Engineer: The target is a DUF4177 domain-containing protein from Acidobacteriota.

Target sequence: MQFEYLVCQTQYSRVTFANGEWQGSVPLNAGDSQAALDSCPQVWDYLNQAGRAGWQLITAAHATITNEGQTSQVSYQLFLRRERMSDTSF

Starting nanobody, numbered sequentially along the chain: QVQLQESGGGLVQAGGSLRLSCATSTHNLRAWAMAWFRQAPGKEREFVAVLWRNFDDTDYANSVKNRFTISRDNAKNTVYLQMNSLKPEDTAVYYCAATGGTITYLTAEEFDNWGQGTQVTVSS

Predicted starting complex, target first:
Amino acid sequence: MQFEYLVCQTQYSRVTFANGEWQGSVPLNAGDSQAALDSCPQVWDYLNQAGRAGWQLITAAHATITNEGQTSQVSYQLFLRRERMSDTSF
Amino acid sequence: QVQLQESGGGLVQAGGSLRLSCATSTHNLRAWAMAWFRQAPGKEREFVAVLWRNFDDTDYANSVKNRFTISRDNAKNTVYLQMNSLKPEDTAVYYCAATGGTITYLTAEEFDNWGQGTQVTVSS
């Protein structure tokens, strides 16, 4: 049995990165960090959509983000897995 | 903002099939919810199908369920609508739509990027 993994970062209620890829429709480098954050999917919407695609949440870990000496308390890493899709291509 | 261009419309007999394409200008198609809407003469645009952002989750209008399939090719930044078992009632201008924002209800007002449309005509 083979598994694939998806590791997400969150900030507040938003999924910001998944396997290192920015999740917002507004780029990080667009000069408006709040608009970029607001363009990311909400965690519950992301998890429900991931679940419909076969992903299972394994665990969540509290993450400490240090920004200019300040720490955000509302950040997590989410660890998901699913069984590898191998021979049903349509 | 993303640019959208539909193609693949045309005339087809009832019971036939047609595949529409929506070419997009984004290099990050998965960050967008993508949808097809259609508008018959004298009617409002109506929802047809949606491909939710990030994953291959989809929803369809009841009138097209099990006949139409929305899909995407991330390498080509293109969204498709495969239309099978076409009926004269499917005659309409079909529009590709996109949003990178929060959506709740799948109404046309929630999509802020639109293509120019492609005509599909189904003869009896």
């Amino acid at each position: 049995m083979q598994f694939e993994y998806l590791v997400c970062q969150t900030q507040y209620s938003r999924v910001t990165f998944a396997n290192g890829e920015w999740q917002g429709s507004v780029p990080l480098n667009a000069g408006d960090s709040q608009a970029a954050l607001d363009s990311c999917p909400q965690v519950w919407d992301y998890l429900n959509q991931a679940g419909r695609a076969g992903w299972q949440l394994i665990t969540a870990a509290h993450a400490t983000i240090t920004n200019e000496g300040q720490t955000s308390q509302v950040s997590y890493q989410l660890f998901l897995r699913r069984e590898r899709m191998s021979d049903t291509s349509f | 903002q993303v640019q959208l261009q539909e193609s693949g419309g045309g005339l087809v007999q009832a019971g036939g099939s047609l595949r529409l394409s929506c070419a997009t200008s984004t290099h990050n198609l998965r960050a967008w919810a993508m949808a097809w809407f259609r508008q018959a003469p004298g009617k409002e645009r109506e929802f047809v199908a949606v491909l939710w952002r990030n994953f291959d989750d989809t929803d369809y209008a009841n009138s097209v369920k099990n006949r139409f399939t929305i899909s995407r090719d991330n390498a080509k930044n293109t969204v498709y609508l495969q239309m099978n078992s076409l009926k004269p009632e499917d005659t309409a201008v079909y529009y590709c739509a996109a949003t990178g924002g929060t959506i709740t209800y799948l109404t046309a007002e929630e999509f802020d990027n639109w293509g120019q449309g492609t005509q599909v005509t189904v003869s009896s």

Analyst: The structures and outcomes here are computed by a structural model, so they are plausible predictions that no measurement has verified.

Engineer: What does Thr58 to Trp do in the binder's CDR2?

Analyst: Thr58 only grazes the target's Arg52. Predicted binding is essentially unchanged, so the starting design remains the parent, the best so far. Tryptophan also just brushes Arg52, apparently finding little surface for its ring.

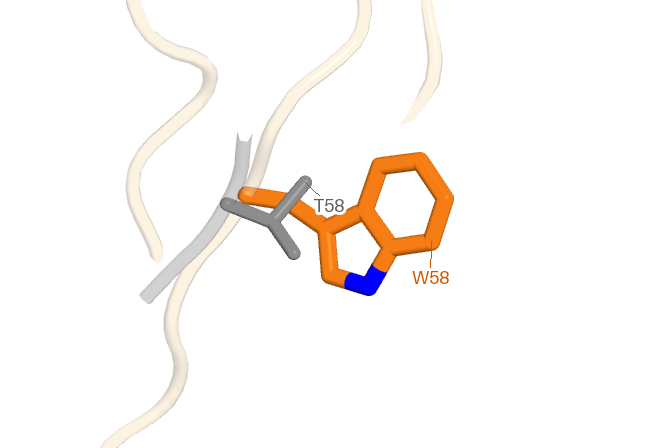
Thr58 to Trp, with no target residue near enough to draw; close-ups show old side chains gray, new ones orange and target residues blue. Each close-up shows one of several predicted models, with close polar atoms joined by dashes; the description keeps to bonds found in a majority of the models.

Engineer: And Gly100 to Asn, in CDR3?

Analyst: Gly100 lightly touches the target's Ser25 and Ser39. The substitution is predicted to be harmless, but is not kept. Asparagine hydrogen-bonds to Ser25, and the binder's Thr102 engages the target's Asp45. Such polar contacts may merely replace bonds to water.

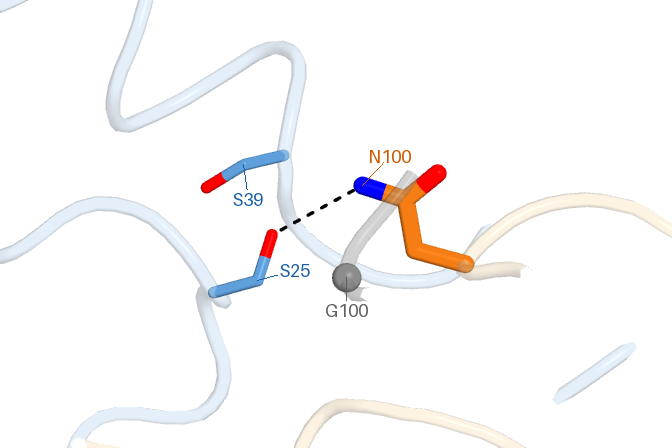
Gly100 to Asn, beside the target's Ser25 and Ser39.

Engineer: What about Phe55 to Tyr, in CDR2?

Analyst: Phe55 nestles against the target's Leu6, Trp55 and the helix residues Tyr46, Gln49, Ala50 and Ala53. The variant is a poorer predicted binder, with no reliable pose. Tyrosine adds only a hydroxyl, which this largely hydrophobic pocket probably cannot fit or supply with a hydrogen-bond partner.

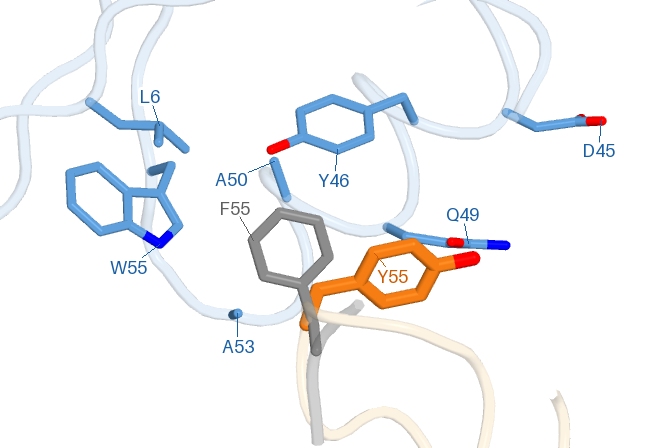
Phe55 to Tyr on the parent's pose, among target residues including Leu6, Tyr46 and Trp55.

Engineer: How do Tyr105 to Asp and Leu106 to Val fare together?

Analyst: Neither CDR3 residue has a stable contact with the target. Predicted affinity rises, and this variant becomes the parent. The new residues make no lasting contact either, and the binder's Asp57 stops packing against the target's Arg52. The contacts don't explain the gain, and neither substitution can take the credit alone.

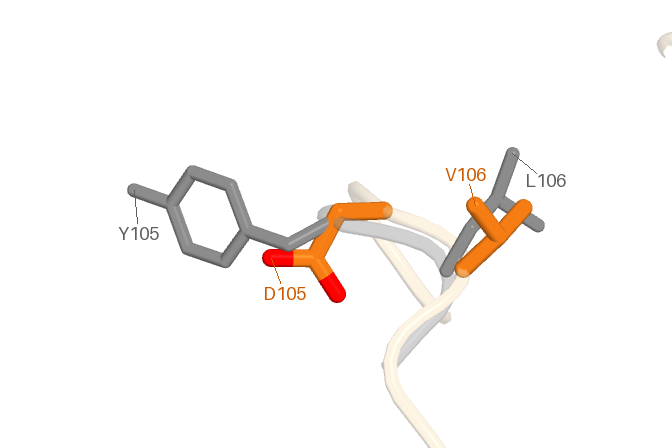
Tyr105 to Asp and Leu106 to Val, with no target residue near enough to draw.

Engineer: Suppose Asn28 to Asp, in CDR1, is combined with Phe55 to Tyr?

Analyst: Asn28 hydrogen-bonds to the target's backbone at Trp22 and Gly24, while Phe55 fills its pocket. The variant ranks far lower and has no dependable pose. Aspartate lacks asparagine's donor group, which could matter against backbone carbonyls, but the tyrosine is already unfavorable by itself.

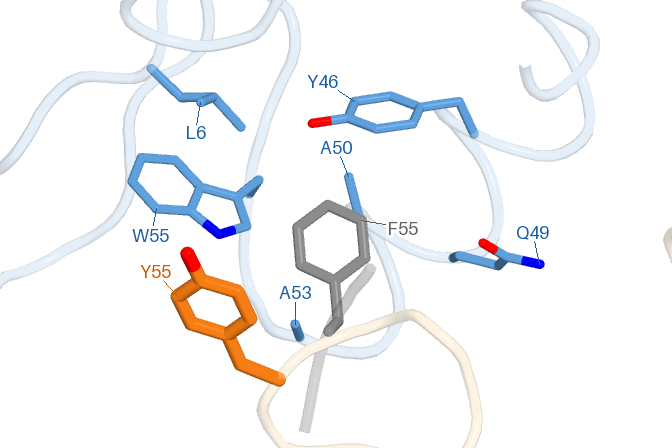
Phe55 to Tyr on the parent's pose, near the target's Tyr46, Ala50 and Trp55.

Engineer: What happens with Asn28 to Gln and Arg30 to Asn?

Analyst: Asn28 has those backbone bonds, and Arg30, also in CDR1, forms a salt bridge with the target's Glu21. Predicted binding is reduced. Gln28 finds no lasting contact, and Asn30 only skims the target's Gly24 and Ser25. The longer amide may be misplaced, and the charge pair is gone; either could be responsible.

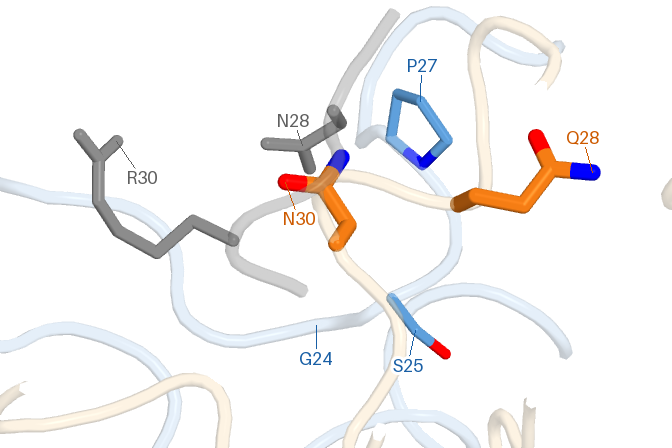
Asn28 to Gln and Arg30 to Asn, near the target's Gly24, Ser25 and Pro27.

Engineer: And Arg53 to Lys with Gly100 to Arg?

Analyst: Arg53, in CDR2, hydrogen-bonds to the target's backbone at Gln23 and Ser39, and Gly100 sits lightly against the target's Ser25 and Ser39. Predicted affinity falls sharply, and the model cannot place the binder with confidence. Lysine keeps the charge but lacks the broad guanidinium group that can bridge separate backbone sites. Arginine at 100 may also crowd the interface.

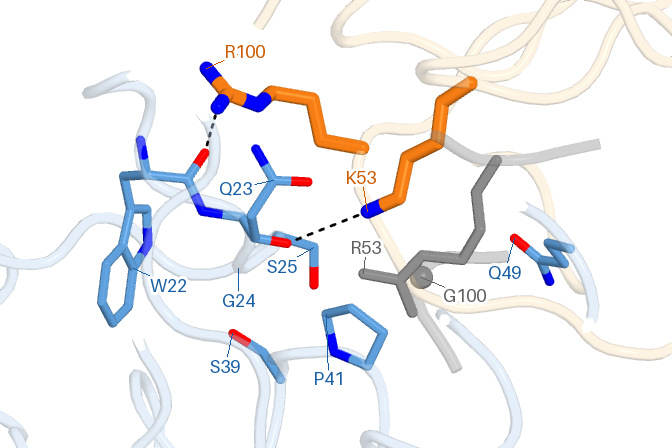
Arg53 to Lys and Gly100 to Arg, near the target's Gln23, Ser25, Ser39 and Pro41.

Engineer: What comes of Trp32 to Asn together with Phe55 to Tyr?

Analyst: Trp32, in CDR1, rests against the target's Ser25, and Phe55 occupies the hydrophobic pocket. This is a much poorer predicted binder, without a trustworthy pose. Losing the large ring may compound the hydroxyl's cost, although this pairing doesn't isolate Trp32.

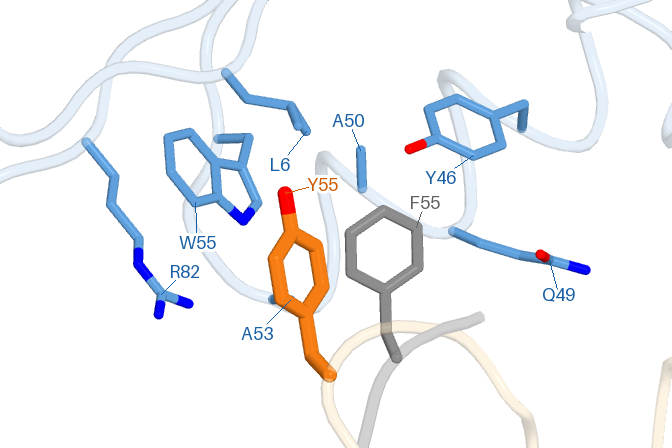
Phe55 to Tyr on the parent's pose, with the target's Leu6, Tyr46, Trp55 and Arg82.

Engineer: How about Gly101 to Lys, in CDR3?

Analyst: Gly101 has no consistent contact with the target. The substitution is predicted to be helpful and joins the parent. Lysine makes no lasting contact either, though the binder's Asp59 gains a salt bridge with the target's Arg52. Replacing a flexible glycine might steady the loop, but the contacts don't establish a cause.

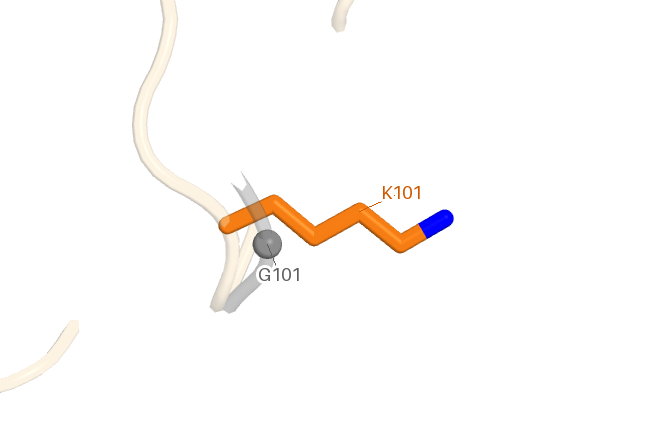
Gly101 to Lys, with no target residue near enough to draw.

Engineer: What does Arg53 to Ile do?

Analyst: Arg53 bonds to the target's backbone at Gln23 and Ser39 and now also lies against its Pro41. Predicted binding is greatly reduced. Isoleucine holds no stable contact and the pose shifts: CDR1 loses its hold on the target's Gly24 and Ser25, and the binder's Trp32 moves onto the target's Pro41, Tyr46 and Gln49. Arginine's reach and hydrogen bonds seem to fix the binder's orientation.

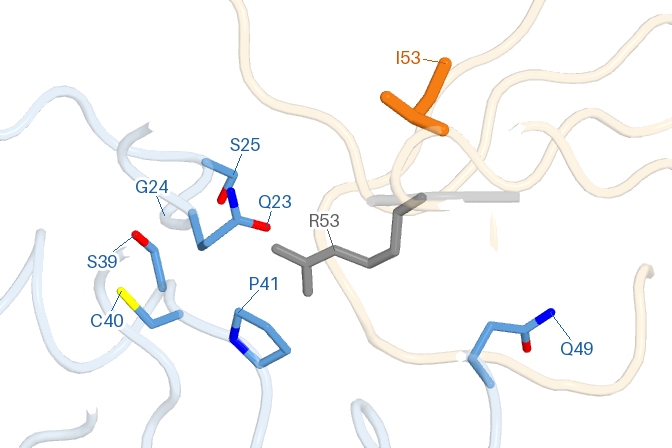
Arg53 to Ile, near the target's Gln23, Ser39 and Pro41.

Engineer: What about Asp57 to Asn with Thr102 to Ser?

Analyst: Asp57, in CDR2, only brushes the target's Gln49 and Arg52, while Thr102, in CDR3, leans on its Asp45. The variant is a better predicted binder and becomes the parent. Asn57 hydrogen-bonds to both the backbone and side chain of Gln49 and packs against Arg52, while Ser102 keeps the Asp45 contact. The binder's Trp52 now meets Gln49, and its Thr58 backbone bonds to Arg52. The amide's ability to donate hydrogen bonds is a plausible reason, though serine may contribute.

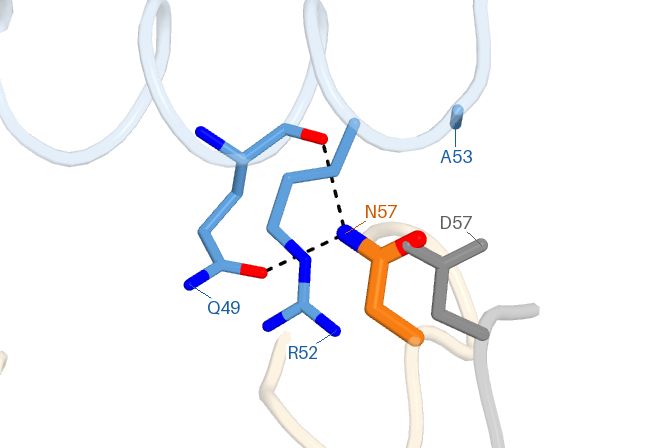
Asp57 to Asn, beside the target's Gln49, Arg52 and Ala53.

Engineer: And Phe55 to Arg with Asn57 to Leu?

Analyst: Phe55 fills the pocket, and Asn57 holds the target's Gln49 and Arg52. The pair is predicted to be very harmful, leaving no credible pose. Both look mismatched: a charge enters a hydrophobic site, and a hydrocarbon replaces a hydrogen-bonding amide.

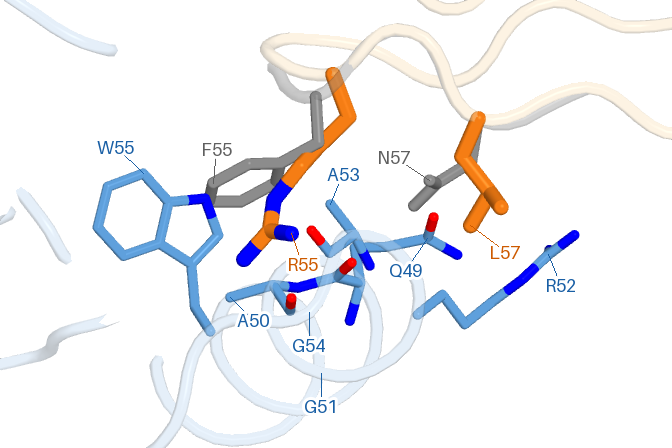
Phe55 to Arg and Asn57 to Leu on the parent's pose, near the target's Gln49, Arg52 and Trp55.

Engineer: How do Asn54 to Pro and Ser102 to Gln fare?

Analyst: Asn54, in CDR2, hydrogen-bonds to the target's Gln23 and touches its Tyr46; Ser102 rests on its Asp45. Predicted affinity falls steeply. Pro54 retains only the Tyr46 contact, and Gln102 reaches the target's Pro41 and the backbone of Cys40 and Gln42. CDR1 rearranges, trading its original contacts for others. Proline may distort CDR2, or the longer glutamine may push the binder out of register.

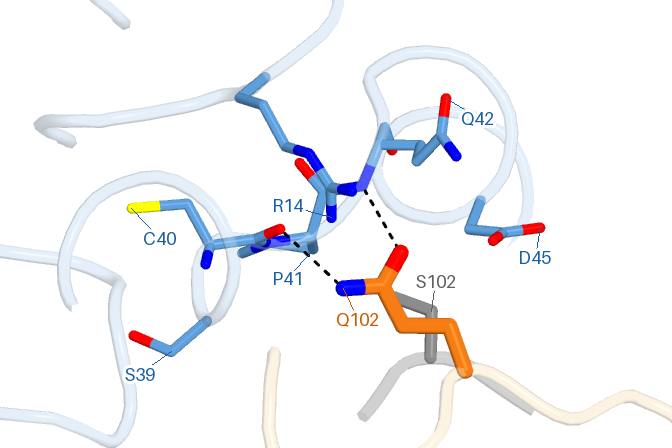
Ser102 to Gln, near the target's Cys40, Pro41, Gln42 and Asp45.

Engineer: What about the binder's Trp52 to Arg, with Asn54 to Gly?

Analyst: Trp52, in CDR2, lies against the target's Gln49, and Asn54 contacts its Gln23 and Tyr46. The variant ranks about level, so the parent stays. The new arginine sits near the target's like-charged Arg52, and glycine makes no stable contact. Neither original side chain appears essential, unless the substitutions offset each other.

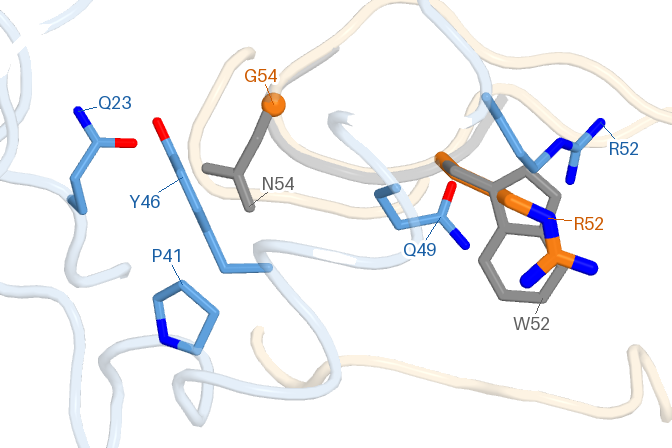
Trp52 to Arg and Asn54 to Gly, near the target's Gln23, Tyr46, Gln49 and Arg52.

Engineer: And Thr58 to Leu with Gly100 to Ala?

Analyst: Both binder residues hydrogen-bond through their backbones, Thr58 to the target's Arg52 and Gly100 to its Ser25. The variant ranks lower. Leu58 keeps its bond, but Ala100 only grazes Ser25, and new bonds from the binder's Ser102 to the target's Gln42 and Asp45 don't compensate. The lost Ser25 bond may matter, though asparagine, which bonded to Ser25, was tolerated at 100 earlier.

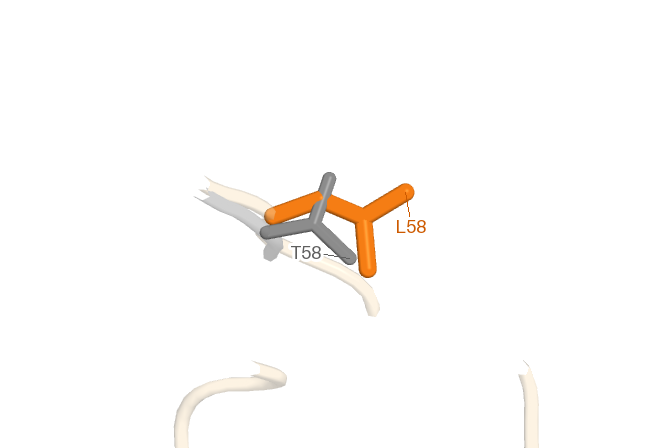
Thr58 to Leu, with no target residue near enough to draw.

Engineer: What do Asn57 to Gln and Ser102 to Thr do?

Analyst: Asn57 bonds to the target's Gln49 and packs against its Arg52, while Ser102 touches its Asp45. Predicted binding is reduced. Gln57 keeps only the Arg52 packing, and the binder's Trp52 and Thr58 lose their contacts. Thr102 still touches Asp45, so the likelier cause is an amide too long for the Gln49 bonds, though the pair isn't separated.

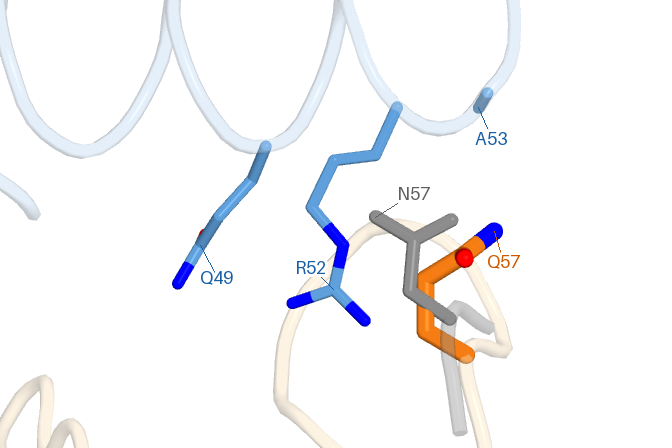
Asn57 to Gln, beside the target's Gln49, Arg52 and Ala53.

Engineer: How about Asp59 to Thr, in CDR2?

Analyst: Asp59 forms a salt bridge with the target's Arg52. The substitution is predicted to be harmless, and the parent is retained. Threonine makes no lasting contact, while the binder's Asn54 gains a bond to the target's Gln23 backbone. The salt bridge seems dispensable, making it a doubtful explanation for the benefit of Lys101.

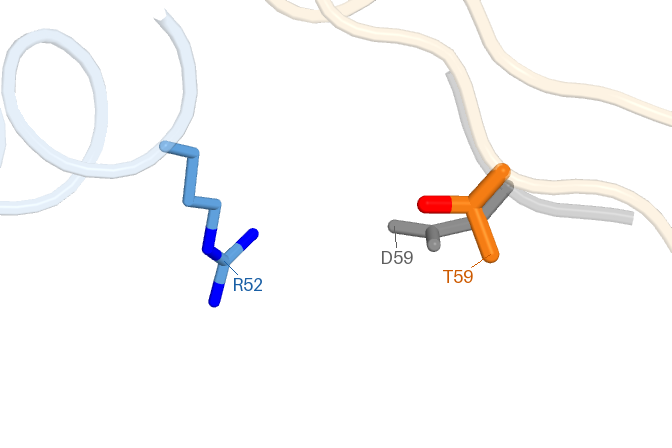
Asp59 to Thr, beside the target's Arg52.

Engineer: And Arg53 to Gln with Phe55 to Leu?

Analyst: Arg53 spans the target's Gln23, Ser39 and Pro41, and Phe55 fills the pocket. The variant is a poorer predicted binder. Gln53 finds no stable contact, and Leu55 touches the target's Tyr46, Gln49 and Ala50 but no longer Leu6, Ala53 or Trp55. Neighboring CDR2 contacts also shift or disappear. Both replacements are probably too short for their sites.

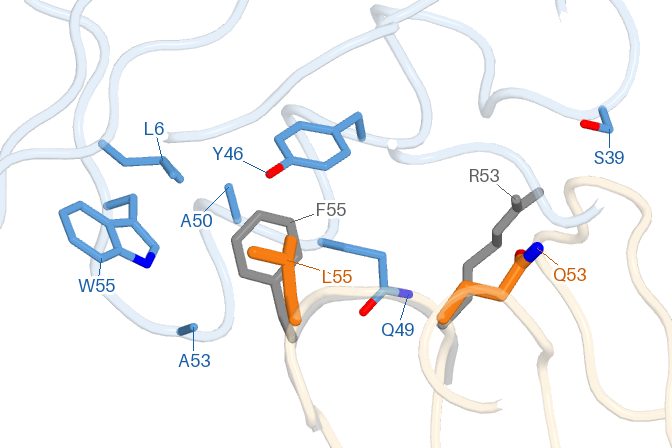
Arg53 to Gln and Phe55 to Leu, near the target's Leu6, Ser39, Tyr46 and Trp55.

Engineer: Which design comes out best overall?

Analyst: The one carrying Asp57 to Asn, Gly101 to Lys, Thr102 to Ser, Tyr105 to Asp and Leu106 to Val. It is a far better predicted binder than the start, with a confidently modelled interface.

Final sequence: QVQLQESGGGLVQAGGSLRLSCATSTHNLRAWAMAWFRQAPGKEREFVAVLWRNFDNTDYANSVKNRFTISRDNAKNTVYLQMNSLKPEDTAVYYCAATGKSITDVTAEEFDNWGQGTQVTVSS

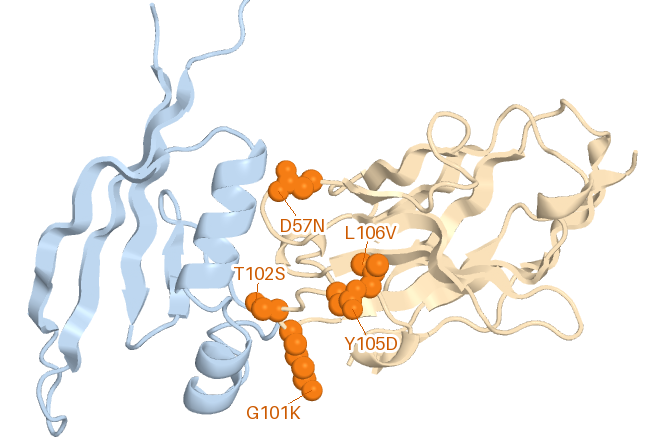
The final complex, with the target pale blue, the binder pale orange and side chains that differ from the start as orange spheres.

Engineer: So what does this target want from a binder?

Analyst: The predictions favor an interface carried by CDR2: phenylalanine at 55 to fill the hydrophobic pocket, arginine at 53 to bridge the target's Gln23 and Ser39 backbone, and a short amide at 57 to bond with its Gln49. With less certainty, they favor keeping the binder's Asn28, Trp32 and Gly100 against the target loop around Gly24 and Ser25, and a small residue at 102 beside the target's Asp45. Lys101 and the Asp105 and Val106 pair help without evident contacts, while the side chain at 59, and possibly 58, has some freedom.

The predictions argue against a hydroxyl or charge at 55, shorter side chains at 53, and longer or hydrophobic ones at 57. Proline at 54 and glutamine at 102 are suspect as a pair. Even conservative swaps deserve caution at the core positions, where exact length and hydrogen-bond geometry appear to matter.